# A minibinder against a YkgJ family cysteine cluster protein

The starting design was a 64-residue minibinder that laid its first and third helices against a YkgJ family cysteine cluster protein from Phycisphaerales. All structures and binding effects described here are computed and would need to be confirmed by experiment.

Target: MTSDADLCRVWLEALRDERLVAELGSIYADIESQVLDREPVCTASGRCCHFERFGHRLYVTGLEAAYALDRRPKSRSAECAQIQNASDAGTCPFQVGRLCGIHPVRPAGCRVFFCDDSAALWVNALAEVACDRIKAVHDRFEIEYRYMEWRAMLGMFAQTGVATEPKLPVVFEPADPFVPLSVRREGPSSGG

Starting design: QPFFMFNEAYLRRFKKEMPERERKEILKLMKEAESADSETQYKLRKKIRRILRAFLERRERRNQ

The predicted pose of the binder on its target:
Amino acid sequence: MTSDADLCRVWLEALRDERLVAELGSIYADIESQVLDREPVCTASGRCCHFERFGHRLYVTGLEAAYALDRRPKSRSAECAQIQNASDAGTCPFQVGRLCGIHPVRPAGCRVFFCDDSAALWVNALAEVACDRIKAVHDRFEIEYRYMEWRAMLGMFAQTGVATEPKLPVVFEPADPFVPLSVRREGPSSGG
Amino acid sequence: QPFFMFNEAYLRRFKKEMPERERKEILKLMKEAESADSETQYKLRKKIRRILRAFLERRERRNQ
Repeated sequence: MTSDADLCRVWLEALRDERLVAELGSIYADIESQVLDREPVCTASGRCCHFERFGHRLYVTGLEAAYALDRRPKSRSAECAQIQNASDAGTCPFQVGRLCGIHPVRPAGCRVFFCDDSAALWVNALAEVACDRIKAVHDRFEIEYRYMEWRAMLGMFAQTGVATEPKLPVVFEPADPFVPLSVRREGPSSGG
Repeated sequence: QPFFMFNEAYLRRFKKEMPERERKEILKLMKEAESADSETQYKLRKKIRRILRAFLERRERRNQ
């Protein structure tokens, strides 16, 4: 009854509902607020983007994946080949060096991953609350629920082609031509 | 085999501290989740998180 293309289309179309997007954004904002309040020791190490090497996998829902794909910078390819290469390497296809190439729109699991074992209790609690709230968004808006490994979910979108069509405007771009030089990528270290 | 970022990382990190009964239950639930539909997977993984939380709470109290 429901094909993979239909599922991907449902999840992407759901993002046209501003109320749904606001609720998802509220969940992500609450995660960010709690993380900032706790000031975890873990720095940007890239370990959350290395799955098999560090013995973990990222699981996501359809809405999380659709949000990331719809709002990602245009330069961040999500084609079948990139996903397969990342799977072969045991990593996330959006890893750029030690950084996440889709950081502002990354799934909840990427927002609650830290290397510091002293954070384990509050991170586990935060992750449980986030998963429950995202499930509730699916239920409240009557969106078909899938909970799948990240690269498998991305593969579903890539194989159907639903998410690869250009959408305008994009929420985040790699560079904004109106951004002052003092805030560009190379500016912070030089003081700009 | 696929692992959950939250559950598997904690199981690996605390393997020697976790009571055998709880570790076995988590592994059983993980195996059941691998073949379950998404709704059942969600419920099973939620149960795994609650077992981990209870352990982590006891561990934190012990380290006080």

On helix 1, M5 lay against target H56, R57, L58 and F113, Y10 met target A120 and N124, and R13 paired with target D117. Helix 3 supplied salt bridges from E39, K46 and R53 to target K135, D132 and E128, respectively.

## The N-terminal loop and the two contact helices

P2H/R53Q ranked about level with the start and was not kept. Histidine gave up a marginal loop contact with target Y59. Q53 traded the salt bridge to target E128 for a hydrogen bond to target N124, while binder K46 picked up that glutamate, perhaps compensating.

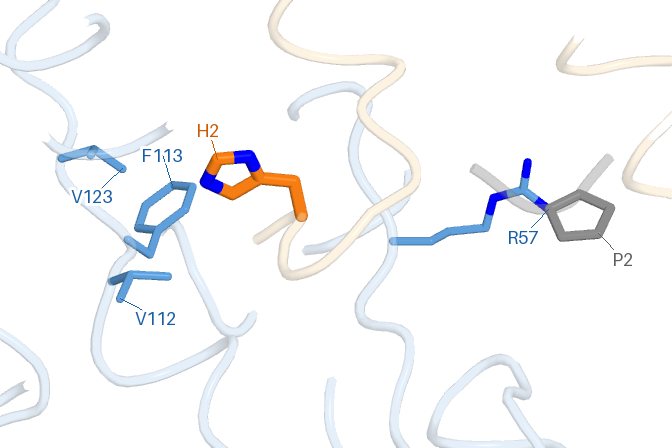
P2H near target R57, V112 and F113, with the old binder laid onto the new pose (old side chain gray, new orange, target blue). Throughout, dashed lines are the polar contacts of just the one model drawn; some don't hold up in repeat predictions, and the text doesn't count them.

P2L/R13Y/Y42R ranked worse. It removed the arginine that paired with target D117 and the tyrosine that hydrogen-bonded to target D132. Either loss could have mattered, but the variant could not be placed reliably.

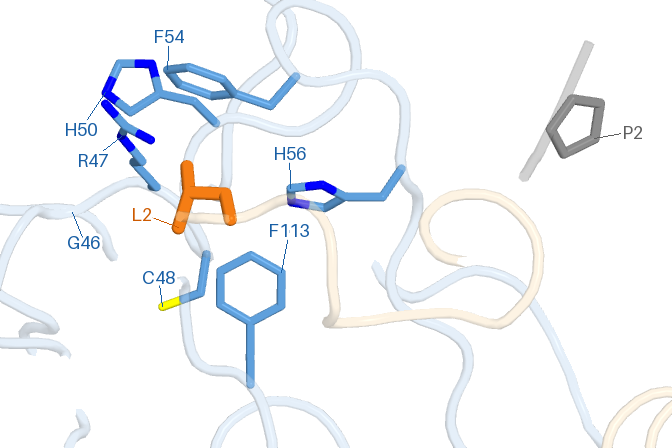
P2L laid onto the earlier pose, near target C48, F54, H56 and F113.

Y42Q/R45W/K46H was inferior by the score. The original side chains had engaged target D132, K135 and Y147. No dependable pose emerged, possibly because both Y42 and K46, partners of that aspartate, had gone.

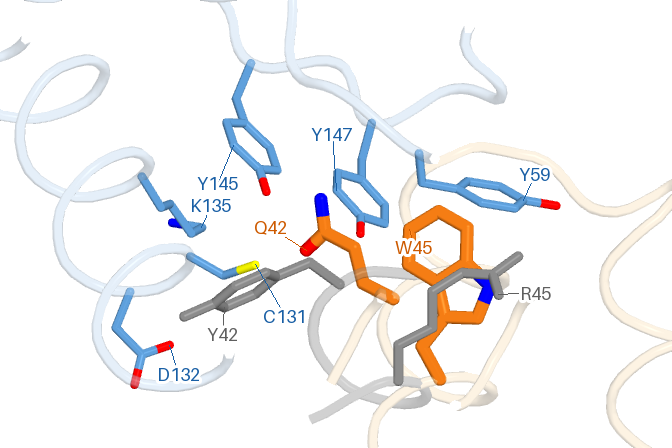
Y42Q and R45W beside target D132, K135, Y145 and Y147.

A9Y/Y10Q was predicted to bind far more tightly and became the best design so far. A9 had made no lasting contact, whereas Y9 reached target H56, F113 and C115. Q10 kept the hydrogen bond to the backbone of target A120 and added one to target N124. The new ring plausibly filled unused space between the target loops, but the pose also shifted, and neither substitution was tested alone.

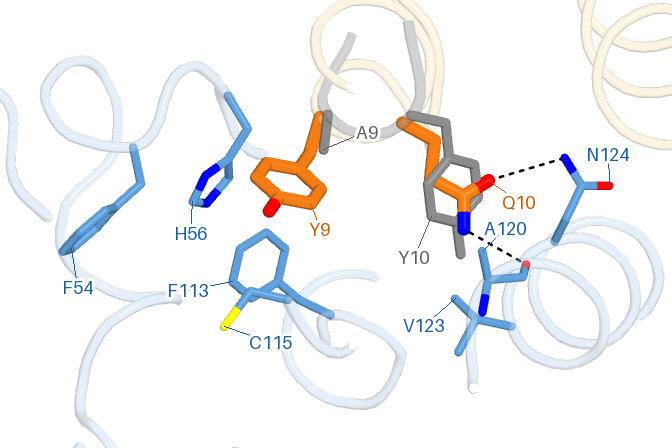
A9Y and Y10Q among target H56, F113, C115, A120 and N124.

N7Y/Q10K/K46Y ranked far worse than this new design. Y7 found no stable partner, K10 touched target A120 without the glutamine's hydrogen bonds, and Y46 could not keep the salt bridge to target D132. The binder shifted, and its Y9 lost contact with target C115.

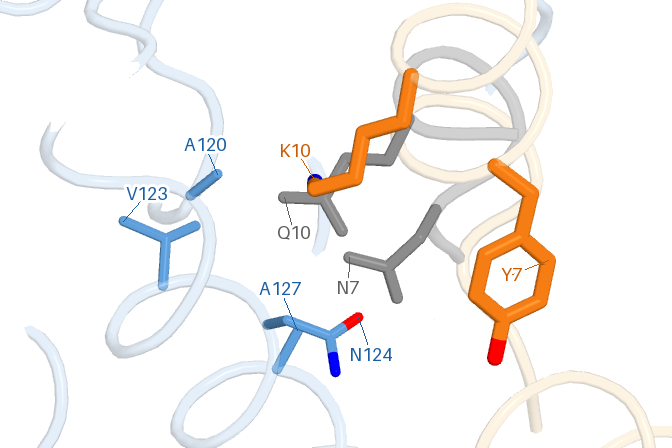
Q10K and N7Y facing target A120, V123, N124 and A127.

E39Q/E57D was predicted to bind far more weakly. Q39 replaced the salt bridge to target K135 with a hydrogen bond and removed a like charge near target D139, while D57 still rested on target L121. Binder L56 slipped off target N124, but these modest changes did not readily explain so large a drop.

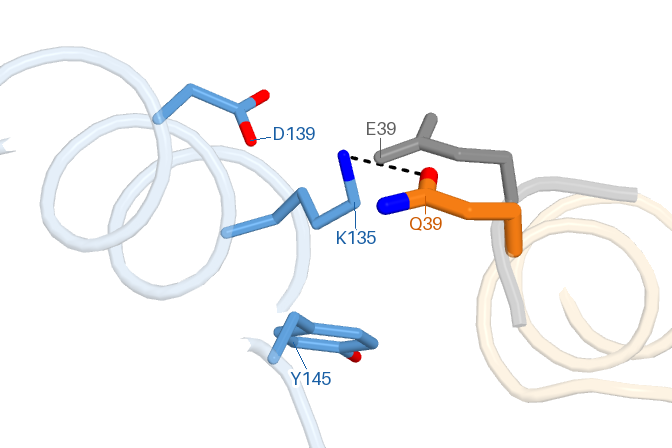
E39Q beside target K135, D139 and Y145.

## Helix 1 and the target loops

With Y9H/F14W, the design ranked far worse. H9 turned to target F54, abandoning the tyrosine's contacts with target H56, F113 and C115. W14 added a hydrogen bond to target D117, but in the shifted pose binder E8 lost its hold on target H56 and R57. The new contacts apparently did not repay the old.

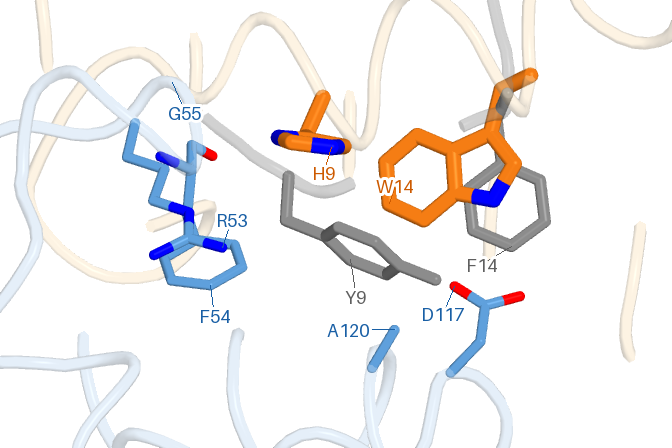
Y9H and F14W near target F54, G55, D117 and A120, with the old binder laid onto the new pose.

F6A/Q10L/I51V was far inferior by the score. Position 6 exchanged a ring against target Y147 for a methyl group against target F113, and L10 lacked the amide that had bonded to target A120 and N124. Position 51 stayed off the interface, making the helix 1 changes the likelier causes.

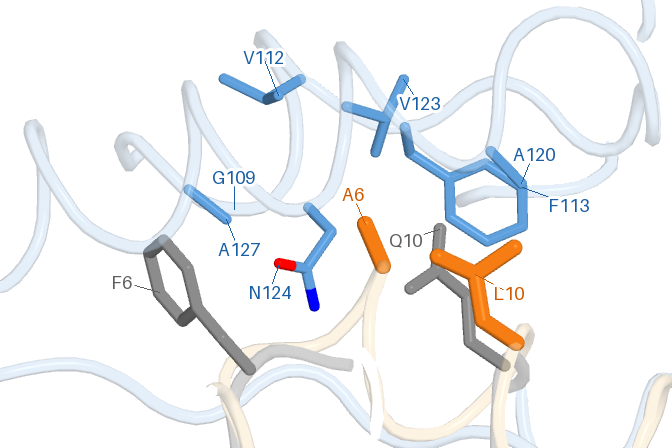
Q10L and F6A among target V112, F113, A120 and N124.

## Along helix 3 and across to helix 1

R13Y/S38N/Y42N ranked far worse and gave no trustworthy pose. S38 had only grazed the target, so the more probable costs were R13's salt bridge to target D117 and Y42's contacts with target D132, K135 and Y145.

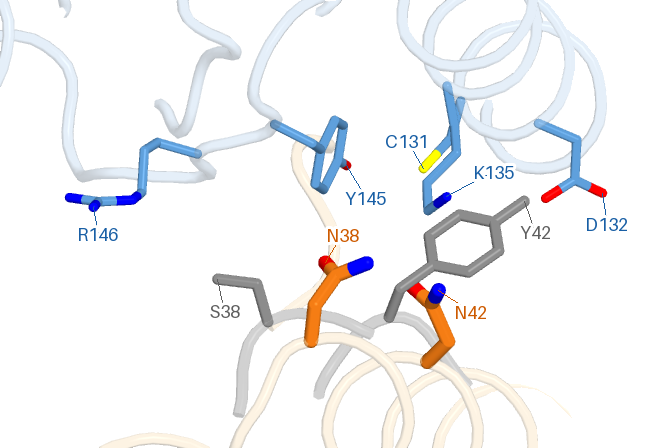
Y42N and S38N near target D132, K135, Y145 and R146.

For E39Y/E57Q/E60H, predicted binding was much weaker. Y39 only brushed target K135, where glutamate had formed a salt bridge, while Q57 and H60 both lay against target L121. Binder E8 also lost its salt bridge to target R57, so poorer polar pairing may have contributed.

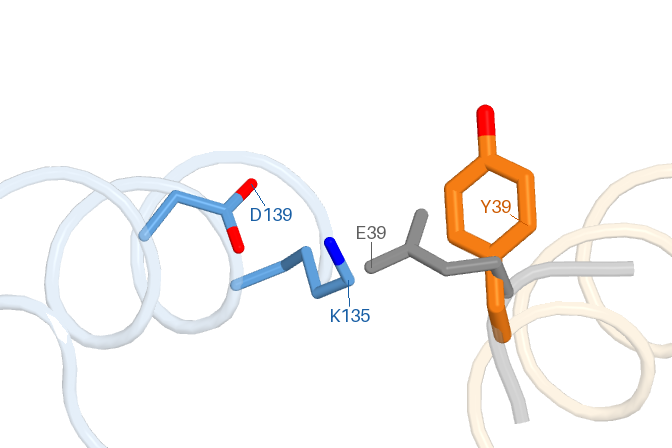
E39Y beside target K135 and D139.

M5R/L56Y/R59F was far inferior by the score, and its placement was uncertain. M5 and R59 had made only glancing contacts in the best design so far, but L56 had nestled against target A120, L121 and N124. Tyrosine may have been too bulky there, or arginine at position 5 poorly tolerated near target R57.

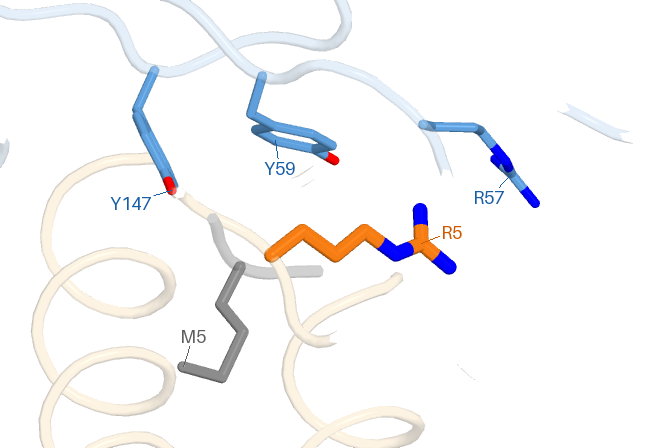
M5R near target R57, Y59 and Y147.

N7V/R12T/Y42D ranked far worse, with no reliable pose. N7 had been peripheral, whereas R12 had hydrogen-bonded to the backbone of target G55. Aspartate at position 42 removed the ring and would have put a negative charge beside target D132, a plausible source of repulsion.

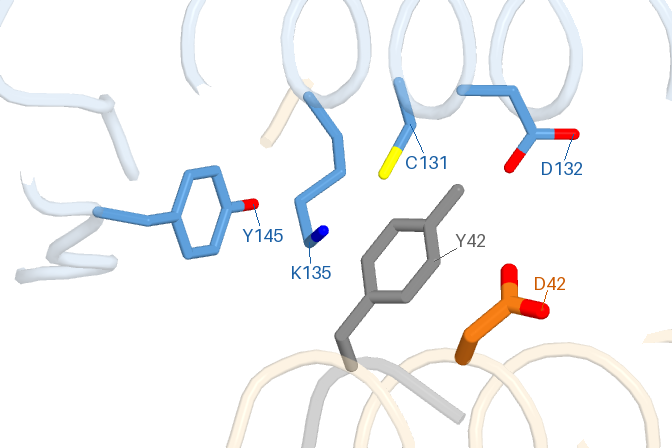
Y42D beside target C131, D132, K135 and Y145.

R49F/E57R left predicted binding about unchanged and was not carried forward. R49 had lain along target N124 and E128, and F49 covered target A127, E128 and C131. Position 57 stayed on target L121 despite the charge reversal. Surface coverage may matter more than charge at these sites.

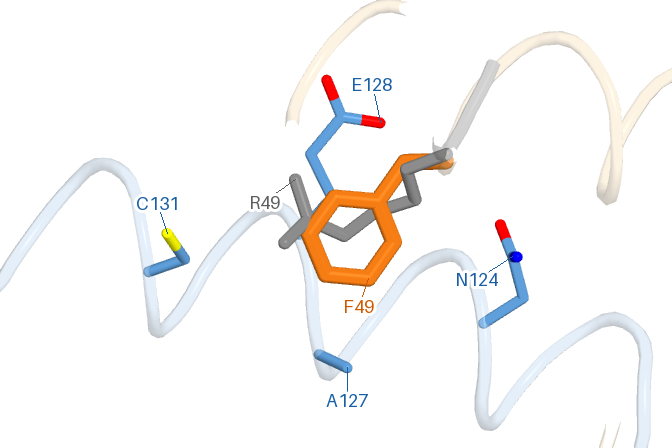
R49F against target N124, A127, E128 and C131.

R45M/R49A was predicted to bind far more weakly. M45 stayed against target Y147 but lost the hydrogen bond to target Y145, and A49 hardly reached target N124 and E128. This fitted a need for bulk at position 49, although the two effects could not be separated.

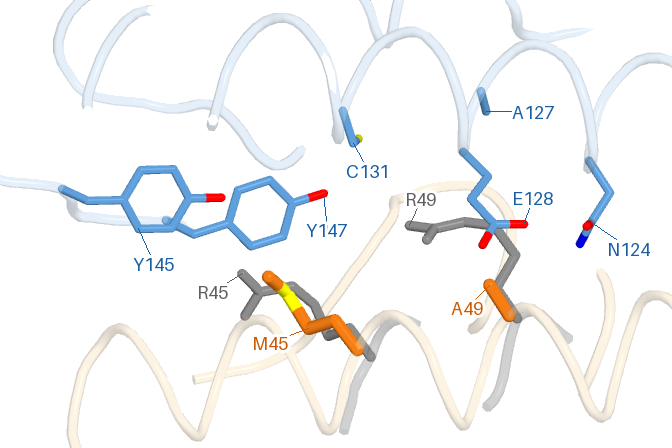
R49A and R45M facing target N124, E128, Y145 and Y147.

## The N-terminal segment and the edge at target K135

F3L/N7D/R12K ranked better and became the best design so far. L3 skimmed target R57, Y59 and Y147, where F3 had no steady partner. D7 remained peripheral, and K12 touched target G55 without arginine's hydrogen bond. The benefit may have been indirect, since binder P2 settled onto target Y59 and Y147, and binder F4 onto target A108. Binder Q10 meanwhile lost its hydrogen bond to target N124.

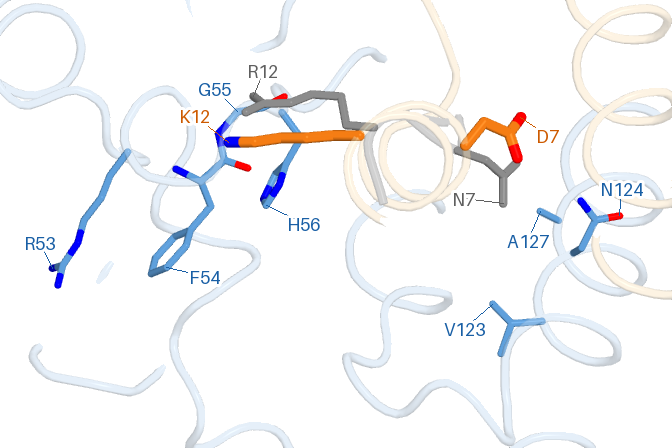
R12K and N7D near target G55, H56, N124 and A127.

Added to that design, F6L/E8Q/E39N was superior by the score and was kept. The smaller L6 retained target F113 and V123 while releasing target F114 and A120. Q8 preserved the contacts with target H56 and the backbone of target R57. Elsewhere, Y9 gained a hydrogen bond to the backbone of target C115, and Q10 regained target N124. N39 swapped the salt bridge to target K135 for a hydrogen bond and removed the like charge near target D139. Q39 had done the same in a much poorer variant, so that exchange could not simply be credited.

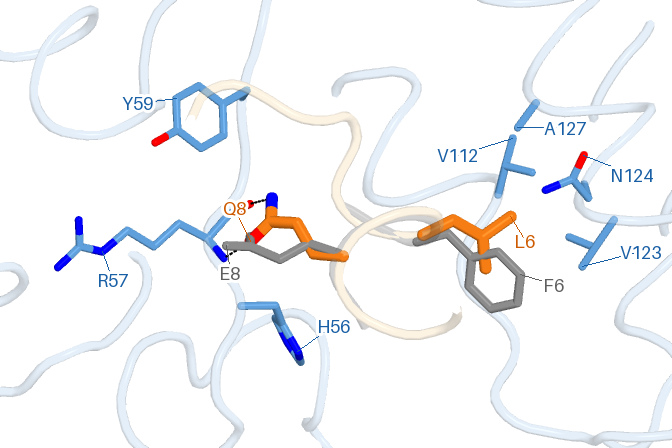
F6L and E8Q among target H56, R57, V112 and V123.

## The assembled interface

The best design overall carried F3L/F6L/N7D/E8Q/A9Y/Y10Q/R12K/E39N. It ranked far better than the start, and its interface was predicted with confidence.

Final design: QPLFMLDQYQLKRFKKEMPERERKEILKLMKEAESADSNTQYKLRKKIRRILRAFLERRERRNQ

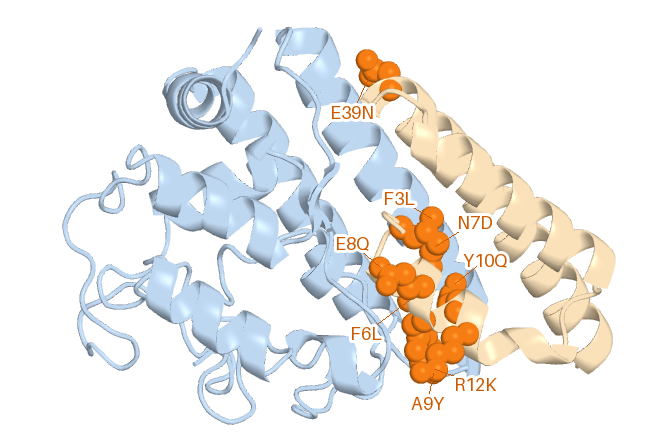
The final complex, with the target pale blue, the binder pale orange and side chains that differ from the start as orange spheres.

The predictions favored hydrophobic side chains at binder positions 4 to 6, around target V112 and F113, followed by tyrosine at 9 and glutamine at 10. That pair brought the largest gain, combining a ring against target F113 and C115 with an amide bonded to target A120 and N124. Binder R13 supplied the countercharge to target D117.

On helix 3, they favored keeping Y42 and K46 at target D132, R45 at target Y145 and Y147, a large side chain at 49, and leucine at 56. Charge appeared more negotiable at binder positions 39, 49, 53 and 57. The changes to avoid were replacing Y42 or R13, putting lysine or leucine at 10, and shrinking 9 or 49, although each was tested only alongside other substitutions.